User: The target is a DNA-binding protein from Paracoccaceae, possibly just one domain of it.

Target sequence: MLLNLDEVLDHFAVQSVEGLRHDDLRKRLHVNSSTISLLLRTGIIASKRVRGPRTRYPQSRVSPQELDRFLARYLPLGLMAHALGTQAKHVAARLDKAEVWPIRLPEHCSKIYLHEEAAPIIAI

Starting nanobody, numbered sequentially: DVQLQESGGGSVQAGGSLTLSCTASGLTSKYHRTGWYRQAPGKERELIATISSSGFTTYKDSVQGRFIITRDNTGDNTKSTVTLQMNRLKPEDTAVYYCNTRRKESAPDTWGQGTRVTVSS

The two are predicted to dock like this:
Amino acid sequence: MLLNLDEVLDHFAVQSVEGLRHDDLRKRLHVNSSTISLLLRTGIIASKRVRGPRTRYPQSRVSPQELDRFLARYLPLGLMAHALGTQAKHVAARLDKAEVWPIRLPEHCSKIYLHEEAAPIIAI
Amino acid sequence: DVQLQESGGGSVQAGGSLTLSCTASGLTSKYHRTGWYRQAPGKERELIATISSSGFTTYKDSVQGRFIITRDNTGDNTKSTVTLQMNRLKPEDTAVYYCNTRRKESAPDTWGQGTRVTVSS
């Protein structure tokens, strides 16, 4: 029985009263810190700046709805591997054989795919 | 640079058929995947069908069984022709149709003008 991606994402999705922080995103998306910083800086993940009680510098917060919108369009490699219970290199090889490749990001970033291209190949 | 040309759009009555063509030239590898996308007024562009260089196909549920994507298998590695046969067309299929050919090396892809399909009731 193949795991349905929607069922897996619903299982890990938590309705949050507070927005998600950088580290929350890193853990949930299974991508490295540089990638989260890039996604926030470029606006690929929309965020709201929230002022901390002891600092004048706002911190980024991402709503659960914005995370859902991101995952509707994008699938990080690490997240797919986690959902399938396998290694990222095996998922990447399977996608490459089907000629599905990640979006263009700097080489140090985690690999992220378009949801509509990757999902039919990995059957999630 | 890869050059893409869509053609075959037009107006047709519901229940009719159209064949779209996507010609790509300037290819540097036989390993590429072609997708057909469509964008209806007021909606986001959506991927509806794909074909790999080996002929593996995928279809969005809304077109499965009605649309057929095929690839010309003749052996010119610098050019590719992919067709989309659209059968039993519905007014909901009215959109601008685009093709895009993806390659392993990341190059900025630009979208062409597309080819307009109008399906009348």
């Amino acid at each position: 029985m193949l795991l349905n991606l929607d069922e897996v994402l619903d299982h890990f999705a938590v309705q949050s009263v507070e927005g998600l922080r950088h580290d929350d995103l890193r853990k949930r998306l299974h991508v490295n810190s540089s990638t989260i910083s890039l996604l926030l800086r470029t606006g690929i993940i929309a965020s709201k700046r929230v002022r901390g009680p002891r600092t004048r510098y706002p911190q980024s917060r991402v709503s659960p709805q914005e995370l859902d919108r991101f995952l509707a369009r994008y699938l990080p490699l690490g997240l797919m591997a986690h959902a399938l219970g396998t290694q990222a290199k095996h998922v990447a090889a399977r996608l490459d054989k089907a000629e599905v490749w990640p979006i263009r990001l700097p080489e140090h970033c985690s690999k992220i795919y378009l949801h509509e291209e990757a999902a039919p190949i990995i059957a999630i | 640079d890869v050059q893409l040309q869509e053609s075959g759009g037009g107006s047709v009555q519901a229940g009719g058929s159209l064949t779209l063509s996507c010609t790509a030239s300037g290819l540097t590898s036989k390993y590429h995947r072609t997708g057909w996308y469509r964008q209806a007024p007021g909606k986001e562009r959506e991927l509806i069908a794909t074909i790999s260089s080996s002929g593996f196909t995928t279809y969005k549920d809304s077109v499965q069984g009605r649309f057929i994507i095929t690839r010309d298998n003749t052996g010119d590695n610098t050019k590719s022709t992919v067709t989309l046969q659209m059968n039993r067309l519905k007014p909901e299929d009215t959109a601008v149709y685009y093709c895009n050919t993806r390659r392993k090396e990341s190059a900025p892809d630009t979208w062409g003008q597309g080819t307009r399909v109008t399906v009348s009731s």

Expert: All structures and binding effects here are computed by a model rather than measured.

User: The binder's R103, in CDR3, only grazes target W101. Is R103→V a predicted upgrade or downgrade for binding?

Expert: A downgrade. The model cannot place this variant confidently, which such a faint original contact doesn't explain.

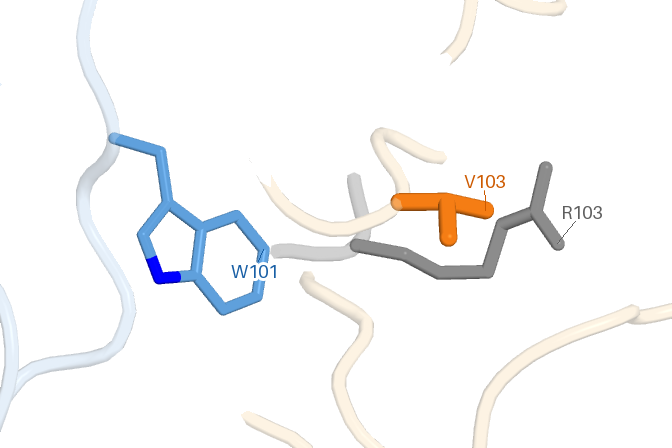
R103→V beside target W101, with the old side chain gray, the new one orange and target residues blue. Here and below, any dashes link polar atoms that lie close in one sampled model; only those that persist from model to model count as bonds in the text.

User: In CDR3, K104 forms a salt bridge with target D96 and rests against W101, while P108 has no steady contact. Is predicted binding gained or reduced with K104→Y + P108→E?

Expert: Greatly reduced, with no reliable pose. Tyrosine cannot keep the salt bridge, though replacing proline may also unsettle the loop.

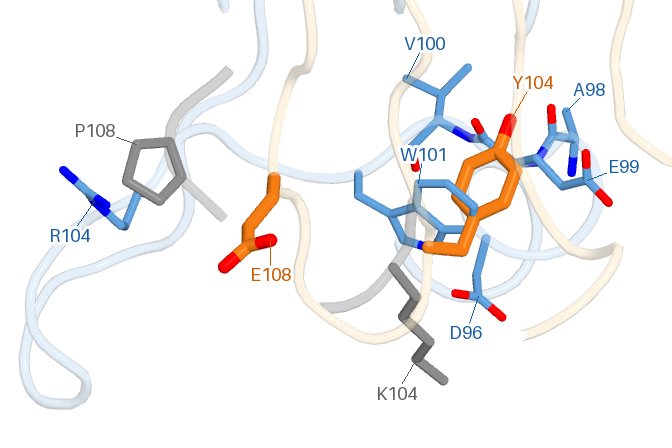
K104→Y + P108→E laid onto the earlier pose, with target D96, A98, E99, V100, W101 and R104.

User: R102 in CDR3 pairs with target E117. What happens to binding with R102→Y?

Expert: It likely goes down. The placement becomes uncertain, plausibly because a neutral ring cannot balance the glutamate's charge.

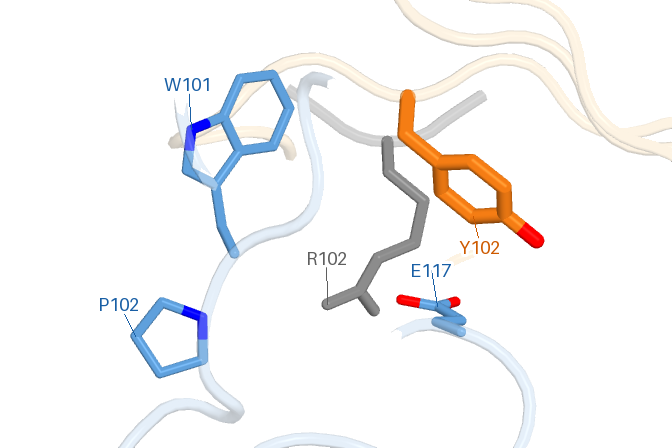
R102→Y with target W101, P102 and E117.

User: T58 in CDR2 lies against target P120, and K104 meets D96 and W101. Is T58→N + K104→H an expected upgrade or downgrade?

Expert: A large downgrade, without a dependable pose. Asparagine lacks threonine's methyl group for packing, and histidine is short and mostly uncharged. Either could be responsible.

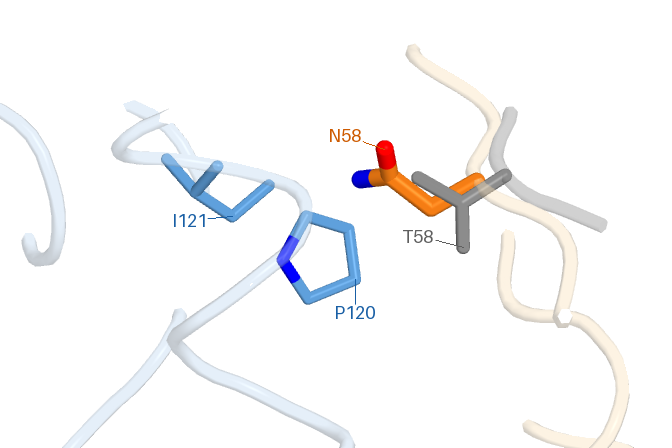
T58→N with target P120 and I121.

User: Take K104, with its D96 and W101 contacts, and the unengaged P108 again. Is modelled binding gained or reduced with K104→F + P108→V?

Expert: Sharply reduced, and the pose is unresolved. Every ring tried at 104 sacrifices the salt bridge, a possible common cause, but each comes with a second substitution.

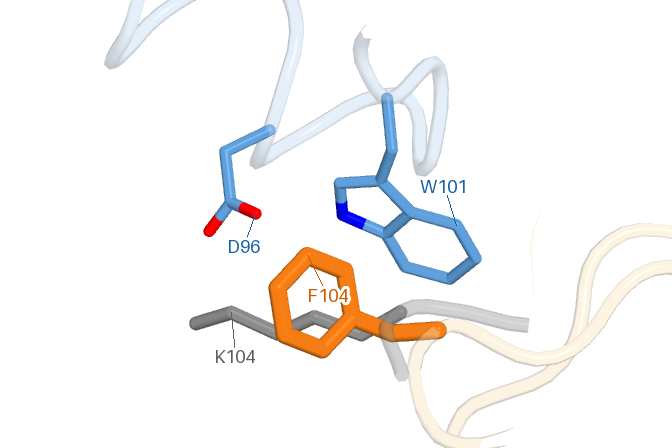
K104→F with target D96 and W101.

User: R33 in CDR1 packs against target E99 and V100 and pairs with E117, while R103 brushes W101. What happens to binding with R33→K + R103→F?

Expert: It likely drops, with no clear pose. Lysine keeps the charge but offers fewer hydrogen bonds than arginine. Position 103 has already proved sensitive, though, so the cause is ambiguous.

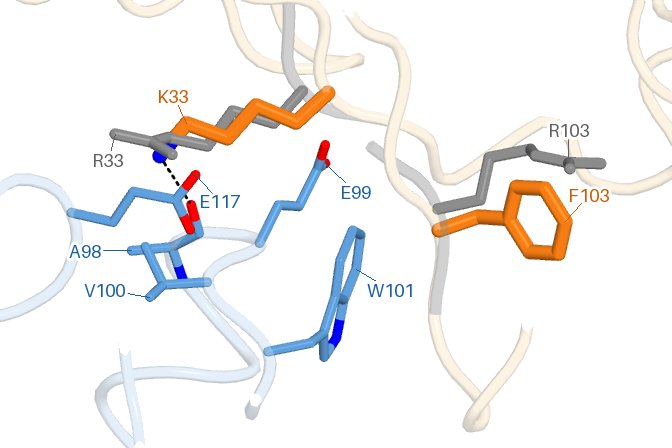
R33→K + R103→F with target A98, E99, V100, W101 and E117.

User: Y31 in CDR1 skims target E99 and W101, and F56 in CDR2 sits against I121. Is Y31→N + F56→I a predicted upgrade or downgrade?

Expert: An upgrade, and it becomes the working design. I56 packs against target K97 and A98, T58 now reaches I121 as well as P120, and N31 only grazes E99. The smaller, branched isoleucine may let CDR2 settle more snugly, although neither substitution is tested alone.

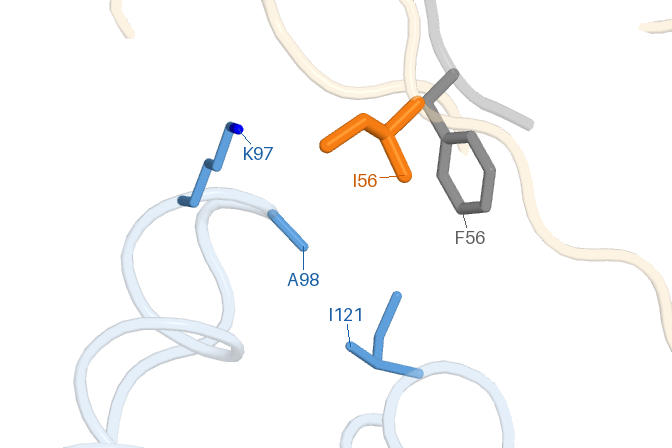
F56→I with target K97, A98 and I121.

User: In this working design, R33 pairs with target E117, hydrogen-bonds to the E99 backbone and packs against both and V100. R103 still brushes W101. Is expected binding gained or reduced with R33→Q + R103→W?

Expert: Much reduced, with no trustworthy placement. Glutamine cannot form the salt bridge, and tryptophan's bulk may add to the problem.

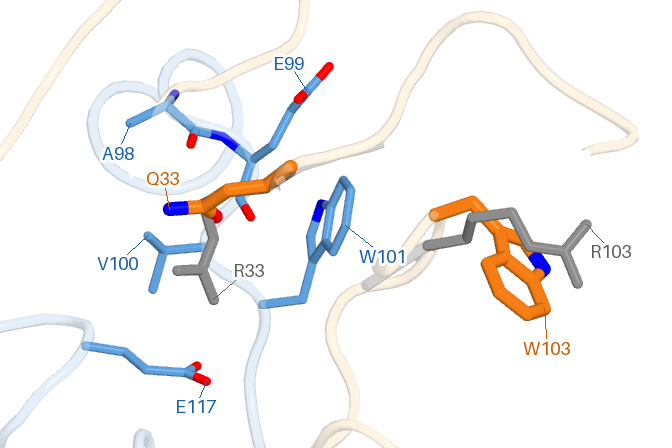
R33→Q + R103→W laid onto the earlier pose, with target A98, E99, V100, W101 and E117.

User: T58 touches target P120 and I121, while R102 lies against W101 and pairs with E117. What happens to binding with T58→S + R102→K?

Expert: It likely falls steeply, and no firm pose emerges. Both substitutions look conservative, but serine drops a methyl group and lysine lacks arginine's flat guanidinium. Either feature might matter to the fit.

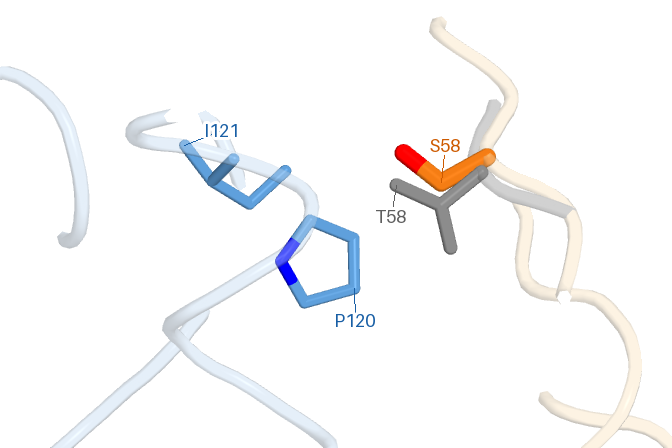
T58→S laid onto the earlier pose, with target P120 and I121.

User: S54 in CDR2 lightly touches target K97, and R102 contacts W101 and E117. Is S54→D + R102→G a modelled upgrade or downgrade?

Expert: A major downgrade, with an uncertain pose. Aspartate could in principle pair with K97, but glycine removes all of R102's side-chain contacts and may loosen CDR3. The effect of S54→D alone is unknown.

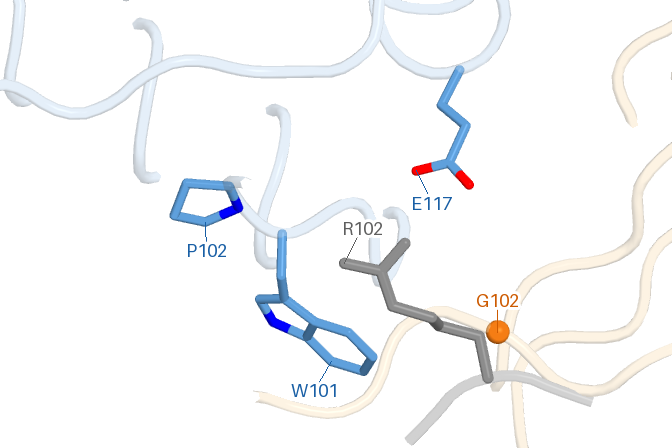
R102→G laid onto the earlier pose, with target W101, P102 and E117.

User: S53 in CDR2 hydrogen-bonds to target E99 through its backbone and side chain, and P108 has no lasting contact. Is predicted binding gained or reduced with S53→G + P108→H?

Expert: Heavily reduced, leaving no convincing pose. Losing the serine hydroxyl could weaken the hold on E99, while losing proline could make CDR3 more flexible.

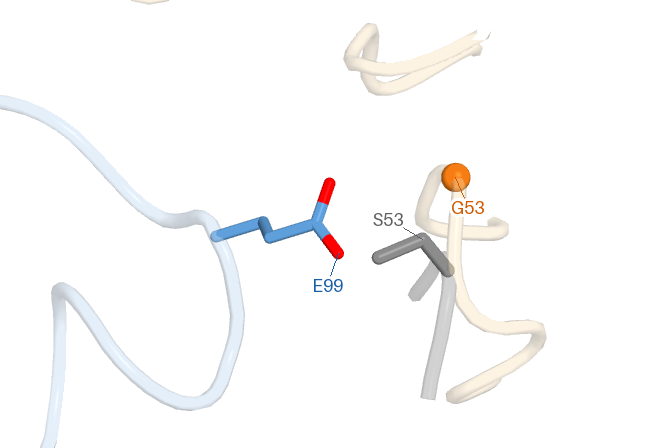
S53→G with target E99.

User: I56 nestles against target K97 and A98. What happens to binding with I56→K?

Expert: It likely goes down a long way. K56 finds no steady contact, and T58 loses P120 and I121. A new hydrogen bond from framework Y37 to target E117 doesn't compensate. A positive charge probably sits badly beside K97, where a hydrophobic side chain could pack.

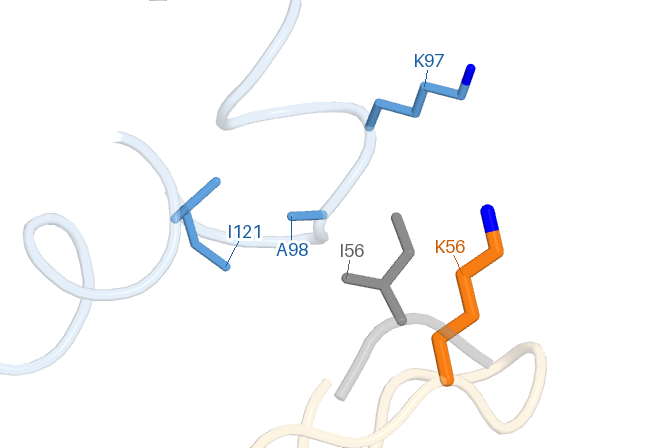
I56→K with target K97, A98 and I121.

User: R103 still makes only glancing contact with target W101. Is R103→E an expected upgrade or downgrade?

Expert: An upgrade, carried forward as the working design. E103 itself hardly touches W101, but its neighbors rearrange. R102 trades its E117 salt bridge for a hydrogen bond to the target's P102 backbone, and Y37 hydrogen-bonds to E117. The binder's E105 replaces K104 against W101.

The benefit seems indirect, perhaps through the shape of CDR3. Simply removing arginine may not suffice, since valine fared worse in the starting design.

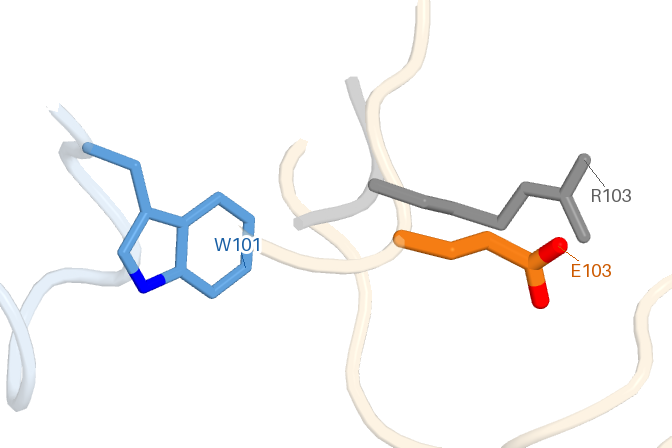
R103→E with target W101.

User: R33 now packs against target E99 and E117, keeping its backbone hydrogen bond to the first and its salt bridge with the second. Is modelled binding gained or reduced with R33→L?

Expert: Reduced. L33 merely brushes target A98, E99, V100 and E117. R102 returns to E117, leaving W101 and P102, and Y37 loses its hydrogen bond, while N31 and K104 settle against W101. This lone substitution suggests that R33's charge and hydrogen bonding are hard to replace.

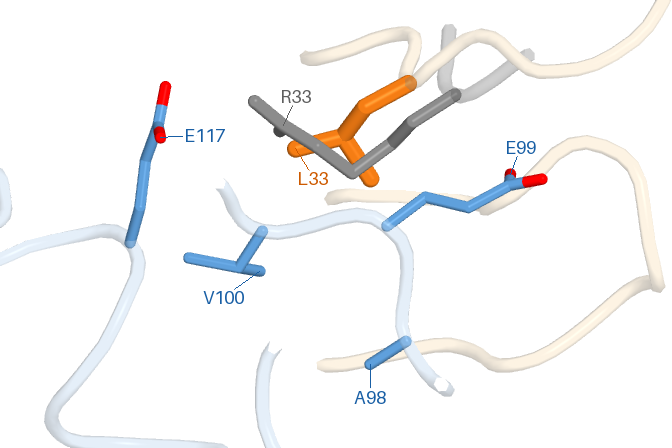
R33→L with target A98, E99, V100 and E117.

User: In CDR2, S52 rests on target A98 and S53 hydrogen-bonds to E99. What happens to binding with S52→I + S53→L?

Expert: It likely declines sharply, with no settled pose. Two larger hydrophobic side chains may crowd this spot, and leucine has no hydroxyl to offer E99.

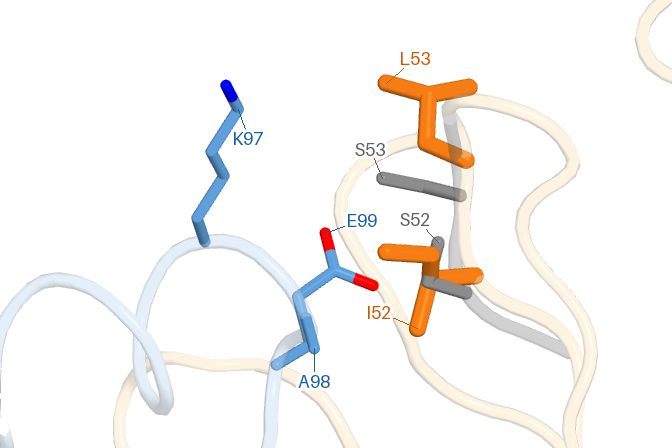
S52→I + S53→L laid onto the earlier pose, with target K97, A98 and E99.

User: Which design is best overall, and what does this target want?

Expert: The best carries Y31→N + F56→I + R103→E. It is predicted to bind far better than the start, with moderate confidence in its interface.

Final sequence: DVQLQESGGGSVQAGGSLTLSCTASGLTSKNHRTGWYRQAPGKERELIATISSSGITTYKDSVQGRFIITRDNTGDNTKSTVTLQMNRLKPEDTAVYYCNTREKESAPDTWGQGTRVTVSS

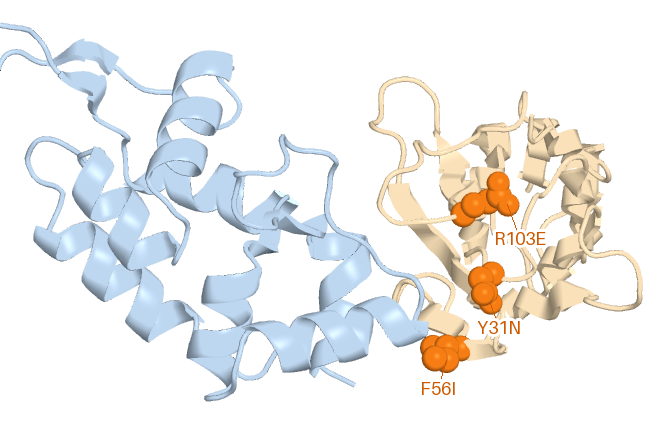
The final complex, with the target pale blue, the binder pale orange and side chains that differ from the start as orange spheres.

The predictions favor arginine at binder position 33, serving target E99 and E117, with framework Y37 bonding to E117 and L47 against E116 and E117. In CDR2 they favor small serines at 52 and 53 for A98 and E99, a hydrophobic residue at 56 against K97 and A98, and threonine at 58 on P120 and I121, though the serines and threonine were only changed in pairs.

In CDR3 they favor arginine at 102, against target W101 and P102, and glutamate at 103. In that arrangement, the binder's E105 packs on the same two residues and pairs with target K111, while S106 and P108 meet target R104.

The predictions argue against replacing R33 or R102, putting lysine at 56 or using valine at 103. Less certainly, they discourage bulk at 52 and 53, rings at 103 or 104, and removing P108.